# Design review of an antibody Fv against Tim50

The target was mitochondrial import inner membrane translocase subunit Tim50 from Dictyostelium discoideum.

Target sequence: PGGKKYTLVIDIDALTEITKTSKYPTLYKRAGLDFFLDHLRKDYEIYLYFNGNIPQNKYEQLQFKIDTNGKYFTGLLYPETGIKERNQFSKKIEMLDRDPSKVIFIDAASPYDHPNVINIGKFKSNSKDKLLIELLPVLESF

Starting Fv, numbered sequentially along each chain: VH: EVQLVESGGGLVQPGGSLRLSCAASGFTFSSYSMNWVRQAPGKGLEWVSYISSSGSYIYYADSVKGRFTISRDNAKNSLSLQMNSLRDEDTAVYYCARETWEYDSYGMDVWGQGTTVTVSS VL: DIQMTQSPSSVSASVGDRVTITCRASQGISSWLAWYQQKPGKAPKFLIYAASSLQSGVPSRFSGSGSGTDFTLTISSLQPEDFATYYCQQAHSFPYTFGGGTKVEIK

Structure prediction before any mutation:
Amino acid sequence: PGGKKYTLVIDIDALTEITKTSKYPTLYKRAGLDFFLDHLRKDYEIYLYFNGNIPQNKYEQLQFKIDTNGKYFTGLLYPETGIKERNQFSKKIEMLDRDPSKVIFIDAASPYDHPNVINIGKFKSNSKDKLLIELLPVLESF
Amino acid sequence: EVQLVESGGGLVQPGGSLRLSCAASGFTFSSYSMNWVRQAPGKGLEWVSYISSSGSYIYYADSVKGRFTISRDNAKNSLSLQMNSLRDEDTAVYYCARETWEYDSYGMDVWGQGTTVTVSS
Amino acid sequence: DIQMTQSPSSVSASVGDRVTITCRASQGISSWLAWYQQKPGKAPKFLIYAASSLQSGVPSRFSGSGSGTDFTLTISSLQPEDFATYYCQQAHSFPYTFGGGTKVEIK
């Protein structure tokens, strides 16, 4: 909706890590995160996905820390409490009510049963990887 | 010493209003989300409201939504609960409680001693 | 809303007894469950977070377990200071909800 051709669903664990390397918890962003999101929001609806390991009282706080001005994310996705799932990824895609061939999931965990899943692994704050930037040409080729 | 001290409780008629205050000391108040929790005489605990550390995210129990307003003043280390249109069932001890921040830690780790609100004709 | 069902509502026990309290969520809450102890006239005291992690200063006779919907609090050897009411609370989704409480009484 909104005239954009494709939808991007991104697991928050692919983008950030919260660590306690000091007295206070610190949120770290994967290298190139702001550039990545700003670049893609022009052609993609972007949803931030919470995978159930993070309590709901943290969702809006974390979304705000990643997207302070509310310009990147179209919305948030998360599993409903209490839903048993053989294939959690497939259920999340159905909740969007979108053509599955036009939804791309950037995953931090094990592959899901979806044709457009790109697994870049969980971000660890001591990593200097450039996976988000390297992914841009792939996502822009669609 | 980390402390929370509630005040502002008292006797009020149905339909009346009260403002509860919670004074925080011994920690960086502006870094923590806060809650109000109440306990009616002889009953269990009931969560009332939550406010995030910046004040940008606020949630209420359905039983108080539209009647109660939570707020905070981070410059004064103060949490408040404005209670309007009070009912008999709002009679309780009201506690302010600090939300833990730790990534793996969930719950309310510091509580005040409570302030009593009695709603009676 | 997630309902928290706590049982038993009360238990009579002697010093030295093993006491087990259960808490069931109406929906999965992963491990986002806390336990509190409350003595008459006092504010609740935070005991256990993340279902099984003891808060600093809590005696090791207290333990918690469970994930998903079924949780337990165990006191391995009841002490005189443990006679109190215990509450579970889910911290996964708003509105936060508490169990109905379990009063542990001297036999």

All structures and binding outcomes described here were predicted by computation, not measured.

1. For binding to the target, VH W101V + VH Y103F + VL H92N was predicted to be neutral. Neither the starting design nor this mutant settled into a reliable pose, so there were no contacts to compare. The starting design remained the running best.

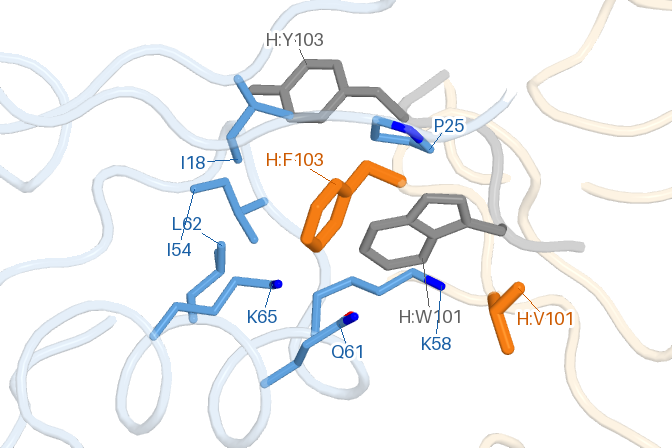
VH Y103F and VH W101V near target I18, P25, K58 and L62, with old side chains in gray, new ones in orange and target residues in blue. Throughout, dashed lines are the polar contacts of just the one model drawn; the text counts only contacts that most of the models share.

2. In terms of predicted binding, VH S33N + VH W101V + VL H92N was neither a gain nor a loss. Combining the two repeated CDR3 swaps with an amide in CDR-H1 still left the Fv without a dependable position on the target, and nothing was kept.

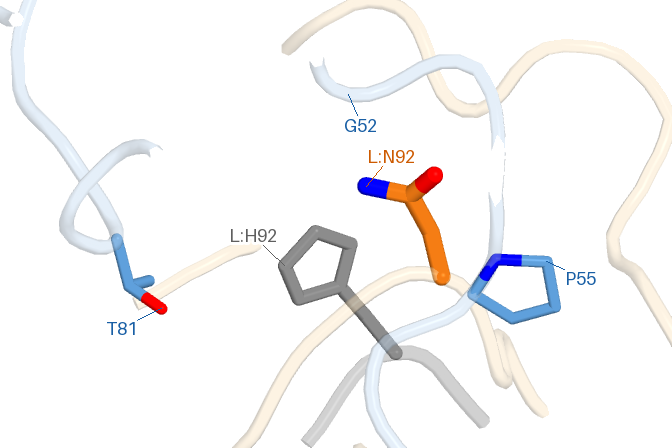
VL H92N beside target G52, P55 and T81.

3. Versus the running best, VH Y50W + VH W101V was predicted to be the stronger binder. A defined pose appeared, with VH W50 in CDR-H2 lying against target N57 and the backbone of VH V101 in CDR-H3 hydrogen-bonding to target Q61. The broad indole may have offered the asparagine a better surface, although neither swap was tested alone. Both were carried forward.

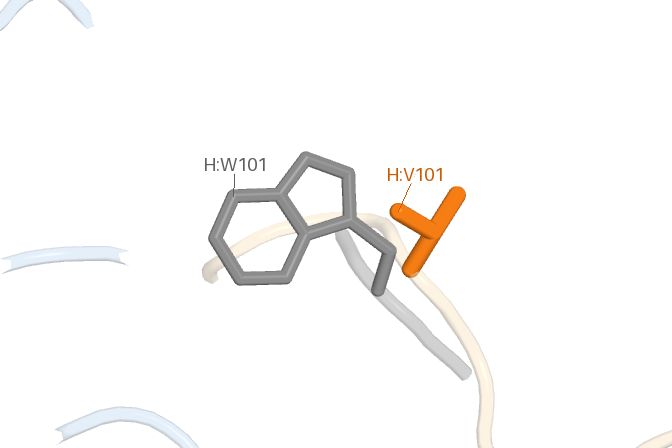
VH W101V, with the earlier binder overlaid on the new pose and no target residue near enough to draw.

4. With VL H92N + VL S93R, predicted binding improved. In CDR-L3, VL N92 kept the backbone-to-backbone hydrogen bond with target Q56 but lost the histidine's bond to the target G52 backbone. VL S93 had only grazed target Q56 and T81, whereas the arginine rested against Q56 and hydrogen-bonded to target Y59 and the target I54 backbone. Its reach and hydrogen-bond donors plausibly outweighed the losses, which included VH Y57's contact with target L76. Both swaps joined the running best.

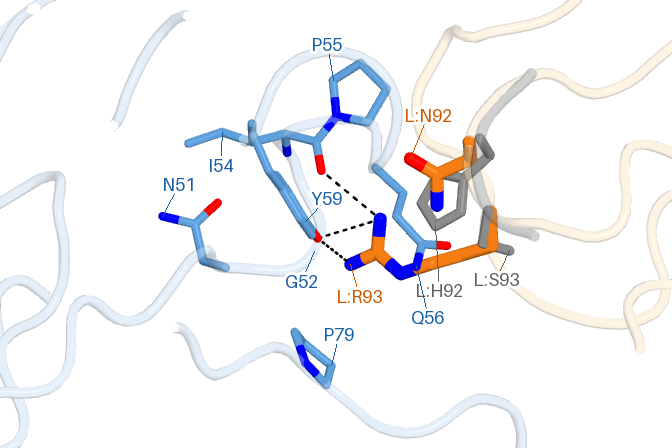
VL S93R and VL H92N among target G52, I54, Q56 and Y59.

5. VH M108F + VH V110Y was predicted to be detrimental to binding. Neither original CDR-H3 residue had touched the target consistently, yet the mutant had no reliable pose. Two aromatic rings at the loop's base may have disturbed its shape or the pairing of VH with VL, but the contacts could not show this. Both were discarded.

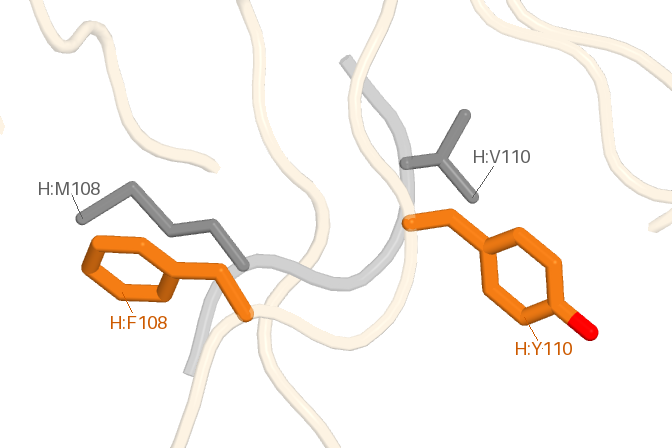
VH M108F and VH V110Y, with no target residue close enough to show.

6. In terms of modelled binding, VH S33N + VL S30Y was about level with the running best. VH N33 hydrogen-bonded to the target N57 backbone, where serine had made no lasting contact. VL Y30 replaced a glancing contact with target N53 by covering target G52 and N53 and bonding to the G52 backbone. VH also gained contacts with target N57, K58 and E60. However, VL Q27, W32 and R93 lost their hydrogen bonds to target G82, N53 and Y59, respectively, which may have cancelled the gains. The running best stood.

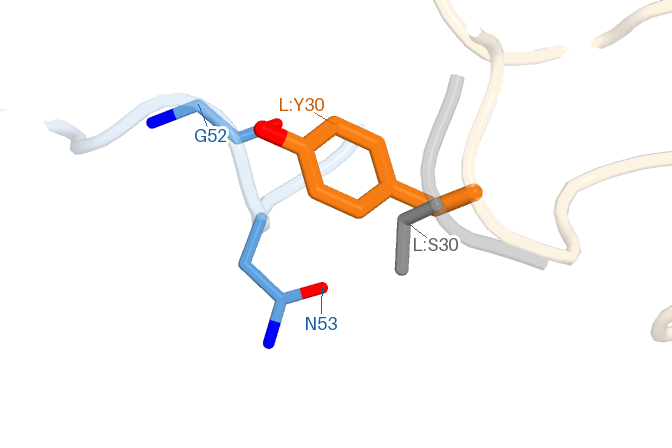
VL S30Y next to target G52 and N53.

7. Versus the running best, VH W50Y + VH E102D was expected to be the weaker binder. The pose became uncertain once VH W50, which had rested on target N57, and VH E102, which had only skimmed target P25, K58 and Q61, were both made smaller. Losing the indole seemed the likelier cause, though this mutant did not separate the two. Neither swap was kept.

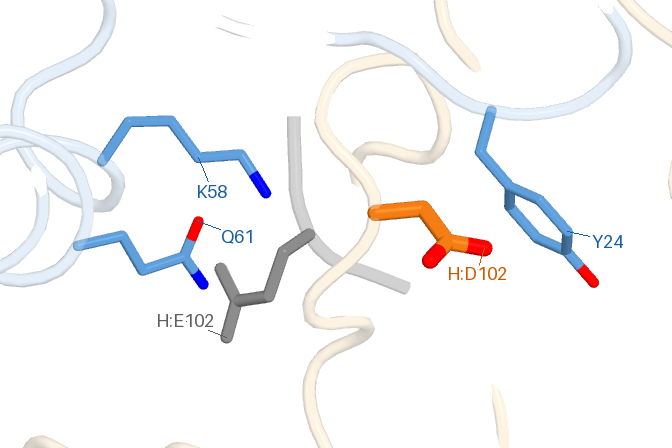
VH E102D near target Y24, K58 and Q61.

8. With VH Y103W + VL S30Y, computed binding was essentially unaffected. VH W103 retained the tyrosine's contacts with target P25 and L62, and exchanged target K65 for I18 and K58. VL Y30 again covered target G52 and N53 and bonded to the G52 backbone, while CDR-H2 gained contacts with target E60 and L76. Against this, VH W50 left target N57, and VL Q27 and W32 again lost their bonds to the target backbone. The trade appeared even, and the running best was unchanged.

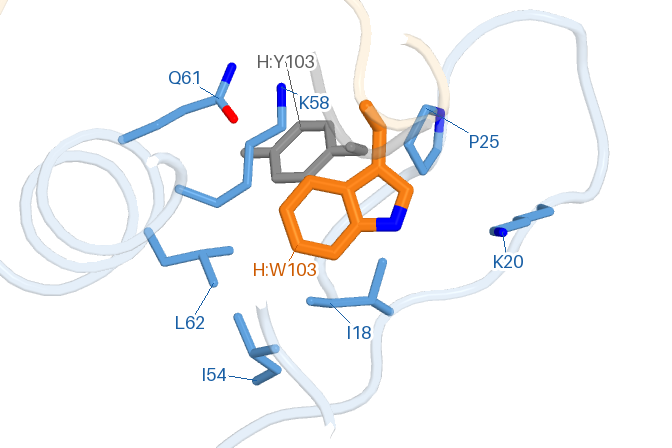
VH Y103W among target I18, P25, K58 and L62.

9. For binding to the target, VH W50Y + VH S54Y was predicted to be roughly neutral. The pose shifted, and VH Y50 hydrogen-bonded to target K58 and Q61 instead of resting on N57. VH Y54 lost the serine's bond to target E60 and found no steady partner. VH S31 gained contact with target Y24, and VH Y57 with target E60 and Q61, while VL Q27, W32 and R93 lost bonds to the target backbone. Tyrosine at VH 50 thus seemed workable in a different arrangement, but the mutant was not adopted.

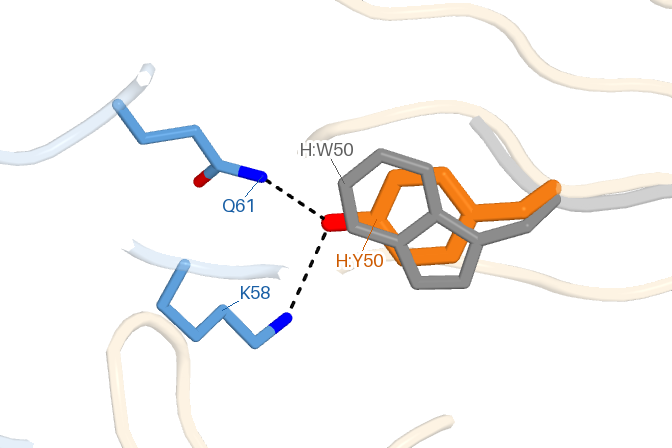
VH W50Y with target K58 and Q61, the earlier binder overlaid on the new pose.

10. In terms of predicted binding, VH S33H + VH V101L + VH Y103W + VL L54R was an improvement over the running best. VH W103 again traded target K65 for I18 and K58 while keeping P25 and L62, a largely nonpolar patch suited to a wide ring. Its neighbour VH E102 now lay against target K23. VH H33 just reached target N57, VH L101 brushed target Y24 as well as K58, and VL 54 made no steady contact before or after. No single swap could be credited, especially as VH Y103W had already appeared in a neutral mutant. All four were carried forward.

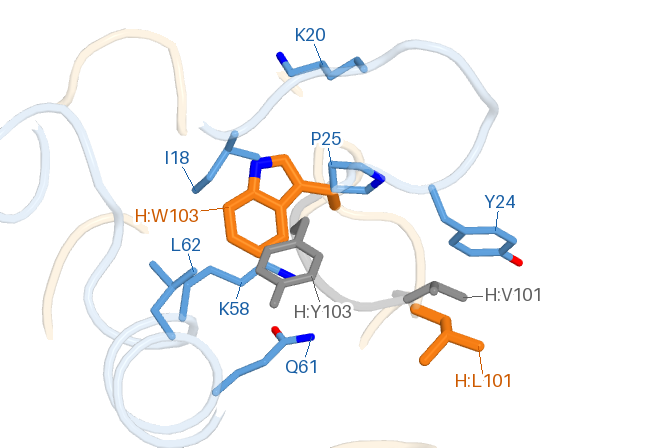
VH Y103W and VH V101L among target I18, Y24, P25, K58 and L62.

11. Versus the running best, VH S53Y + VL S30Y was modelled as about an equally good binder. VH Y53 leaned on target E60, which the serine had not held, and VL Y30 covered target G52 and N53. VH Y57 gained contact with target L76, and VH W103 added contacts with target K58 and Q61. VH E102 no longer packed against target K23, possibly offsetting these additions. Neither swap was retained.

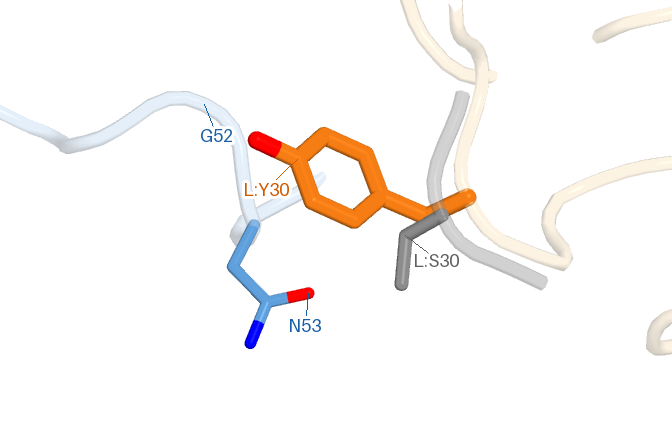
VL S30Y alongside target G52 and N53.

12. With VH E102D alone, predicted binding was little changed. Aspartate preserved both the packing and the salt bridge with target K23, suggesting that either length of acid could serve. This also pointed toward VH W50Y as the problem in mutant 7, although the background differed. The running best kept glutamate.

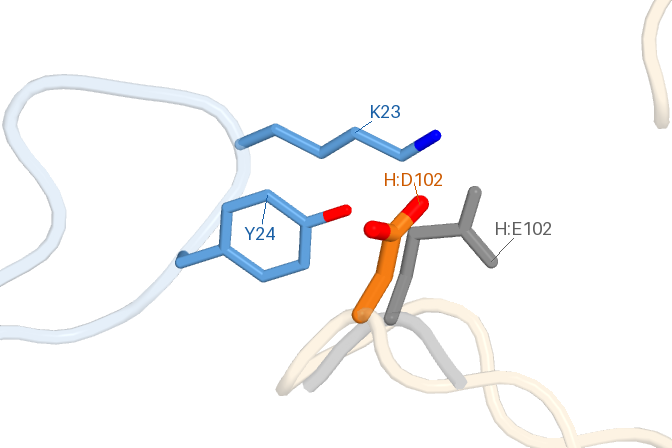
VH E102D beside target K23 and Y24.

13. For binding to the target, VL Q27S + VL W32V + VL R93W was predicted to be strongly detrimental. In the running best, VL Q27, W32 and R93 had lain against target T81, P55 and Q56 and hydrogen-bonded to the backbones of target G82, N53 and P79, respectively. The mutant had no trustworthy pose. Serine was probably too short, valine lacked a side-chain donor, and tryptophan lacked arginine's flexibility, but their individual effects were unresolved. All were rejected.

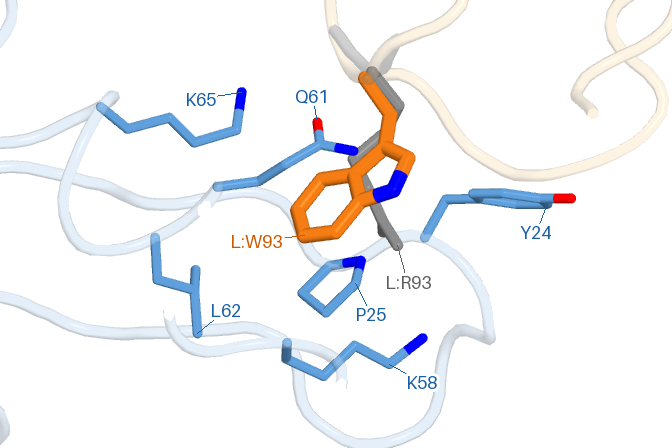
VL R93W with target Y24, P25, K58 and Q61, the earlier binder overlaid on the new pose.

14. In terms of computed binding, VL R54L + VL A91Y was a large step backward. No dependable pose remained. VL R54 had made no consistent contact, whereas the backbone of VL A91 had hydrogen-bonded to target N57. A bulky ring at that close approach was the more plausible cause, though the reversion at VL 54 could have contributed. The running best was retained.

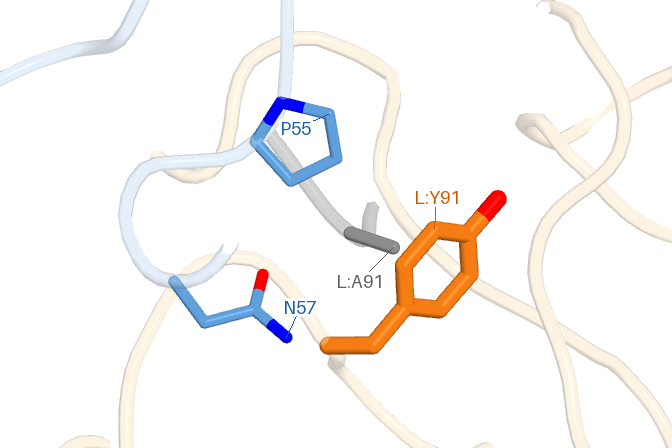
VL A91Y near target P55 and N57.

The best design overall was mutant 10, which differed from the start by VH S33H + VH Y50W + VH W101L + VH Y103W + VL L54R + VL H92N + VL S93R. It was predicted to bind far better than the starting design, although its modelled interface remained weak.

Final Fv: VH: EVQLVESGGGLVQPGGSLRLSCAASGFTFSSYHMNWVRQAPGKGLEWVSWISSSGSYIYYADSVKGRFTISRDNAKNSLSLQMNSLRDEDTAVYYCARETLEWDSYGMDVWGQGTTVTVSS VL: DIQMTQSPSSVSASVGDRVTITCRASQGISSWLAWYQQKPGKAPKFLIYAASSRQSGVPSRFSGSGSGTDFTLTISSLQPEDFATYYCQQANRFPYTFGGGTKVEIK

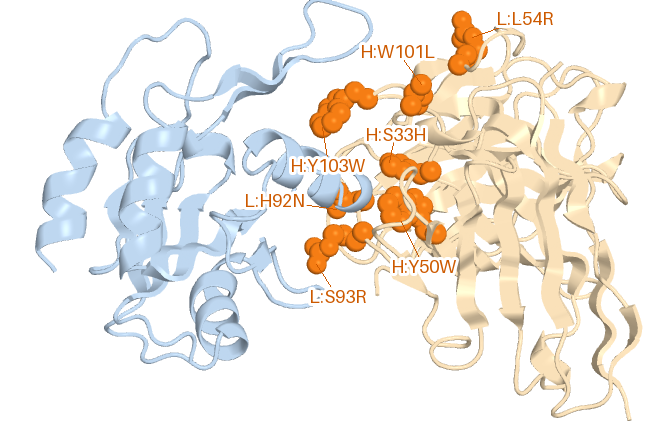
The final complex, with the target in pale blue, the binder in pale orange and side chains that differ from the start as orange spheres.

The predictions favored an interface centred on target Q56 and N57, held by the backbones of VL A91, N92 and F94, a hydrogen bond from VL Y96 and the indole of VH W50. They favored side chains at VL 27, 32 and 93 that could both pack and donate hydrogen bonds to the target's loop backbone, here glutamine, tryptophan and arginine. In CDR-H3, the preferred design placed a large aromatic at VH 103 against target I18, P25, K58 and L62, an acid at VH 102 against target K23, and VH D104 against target K20. VH Y57 and Y59 engaged target E60.

The predictions disfavored mutants that added bulk at VL 91, put aromatics at VH 108 and 110, or replaced the three VL donors together. Mutants restoring tyrosine at VH 50 were neutral at best, and those adding tyrosine at VL 30, VH 53 or VH 54 rearranged contacts without a predicted gain.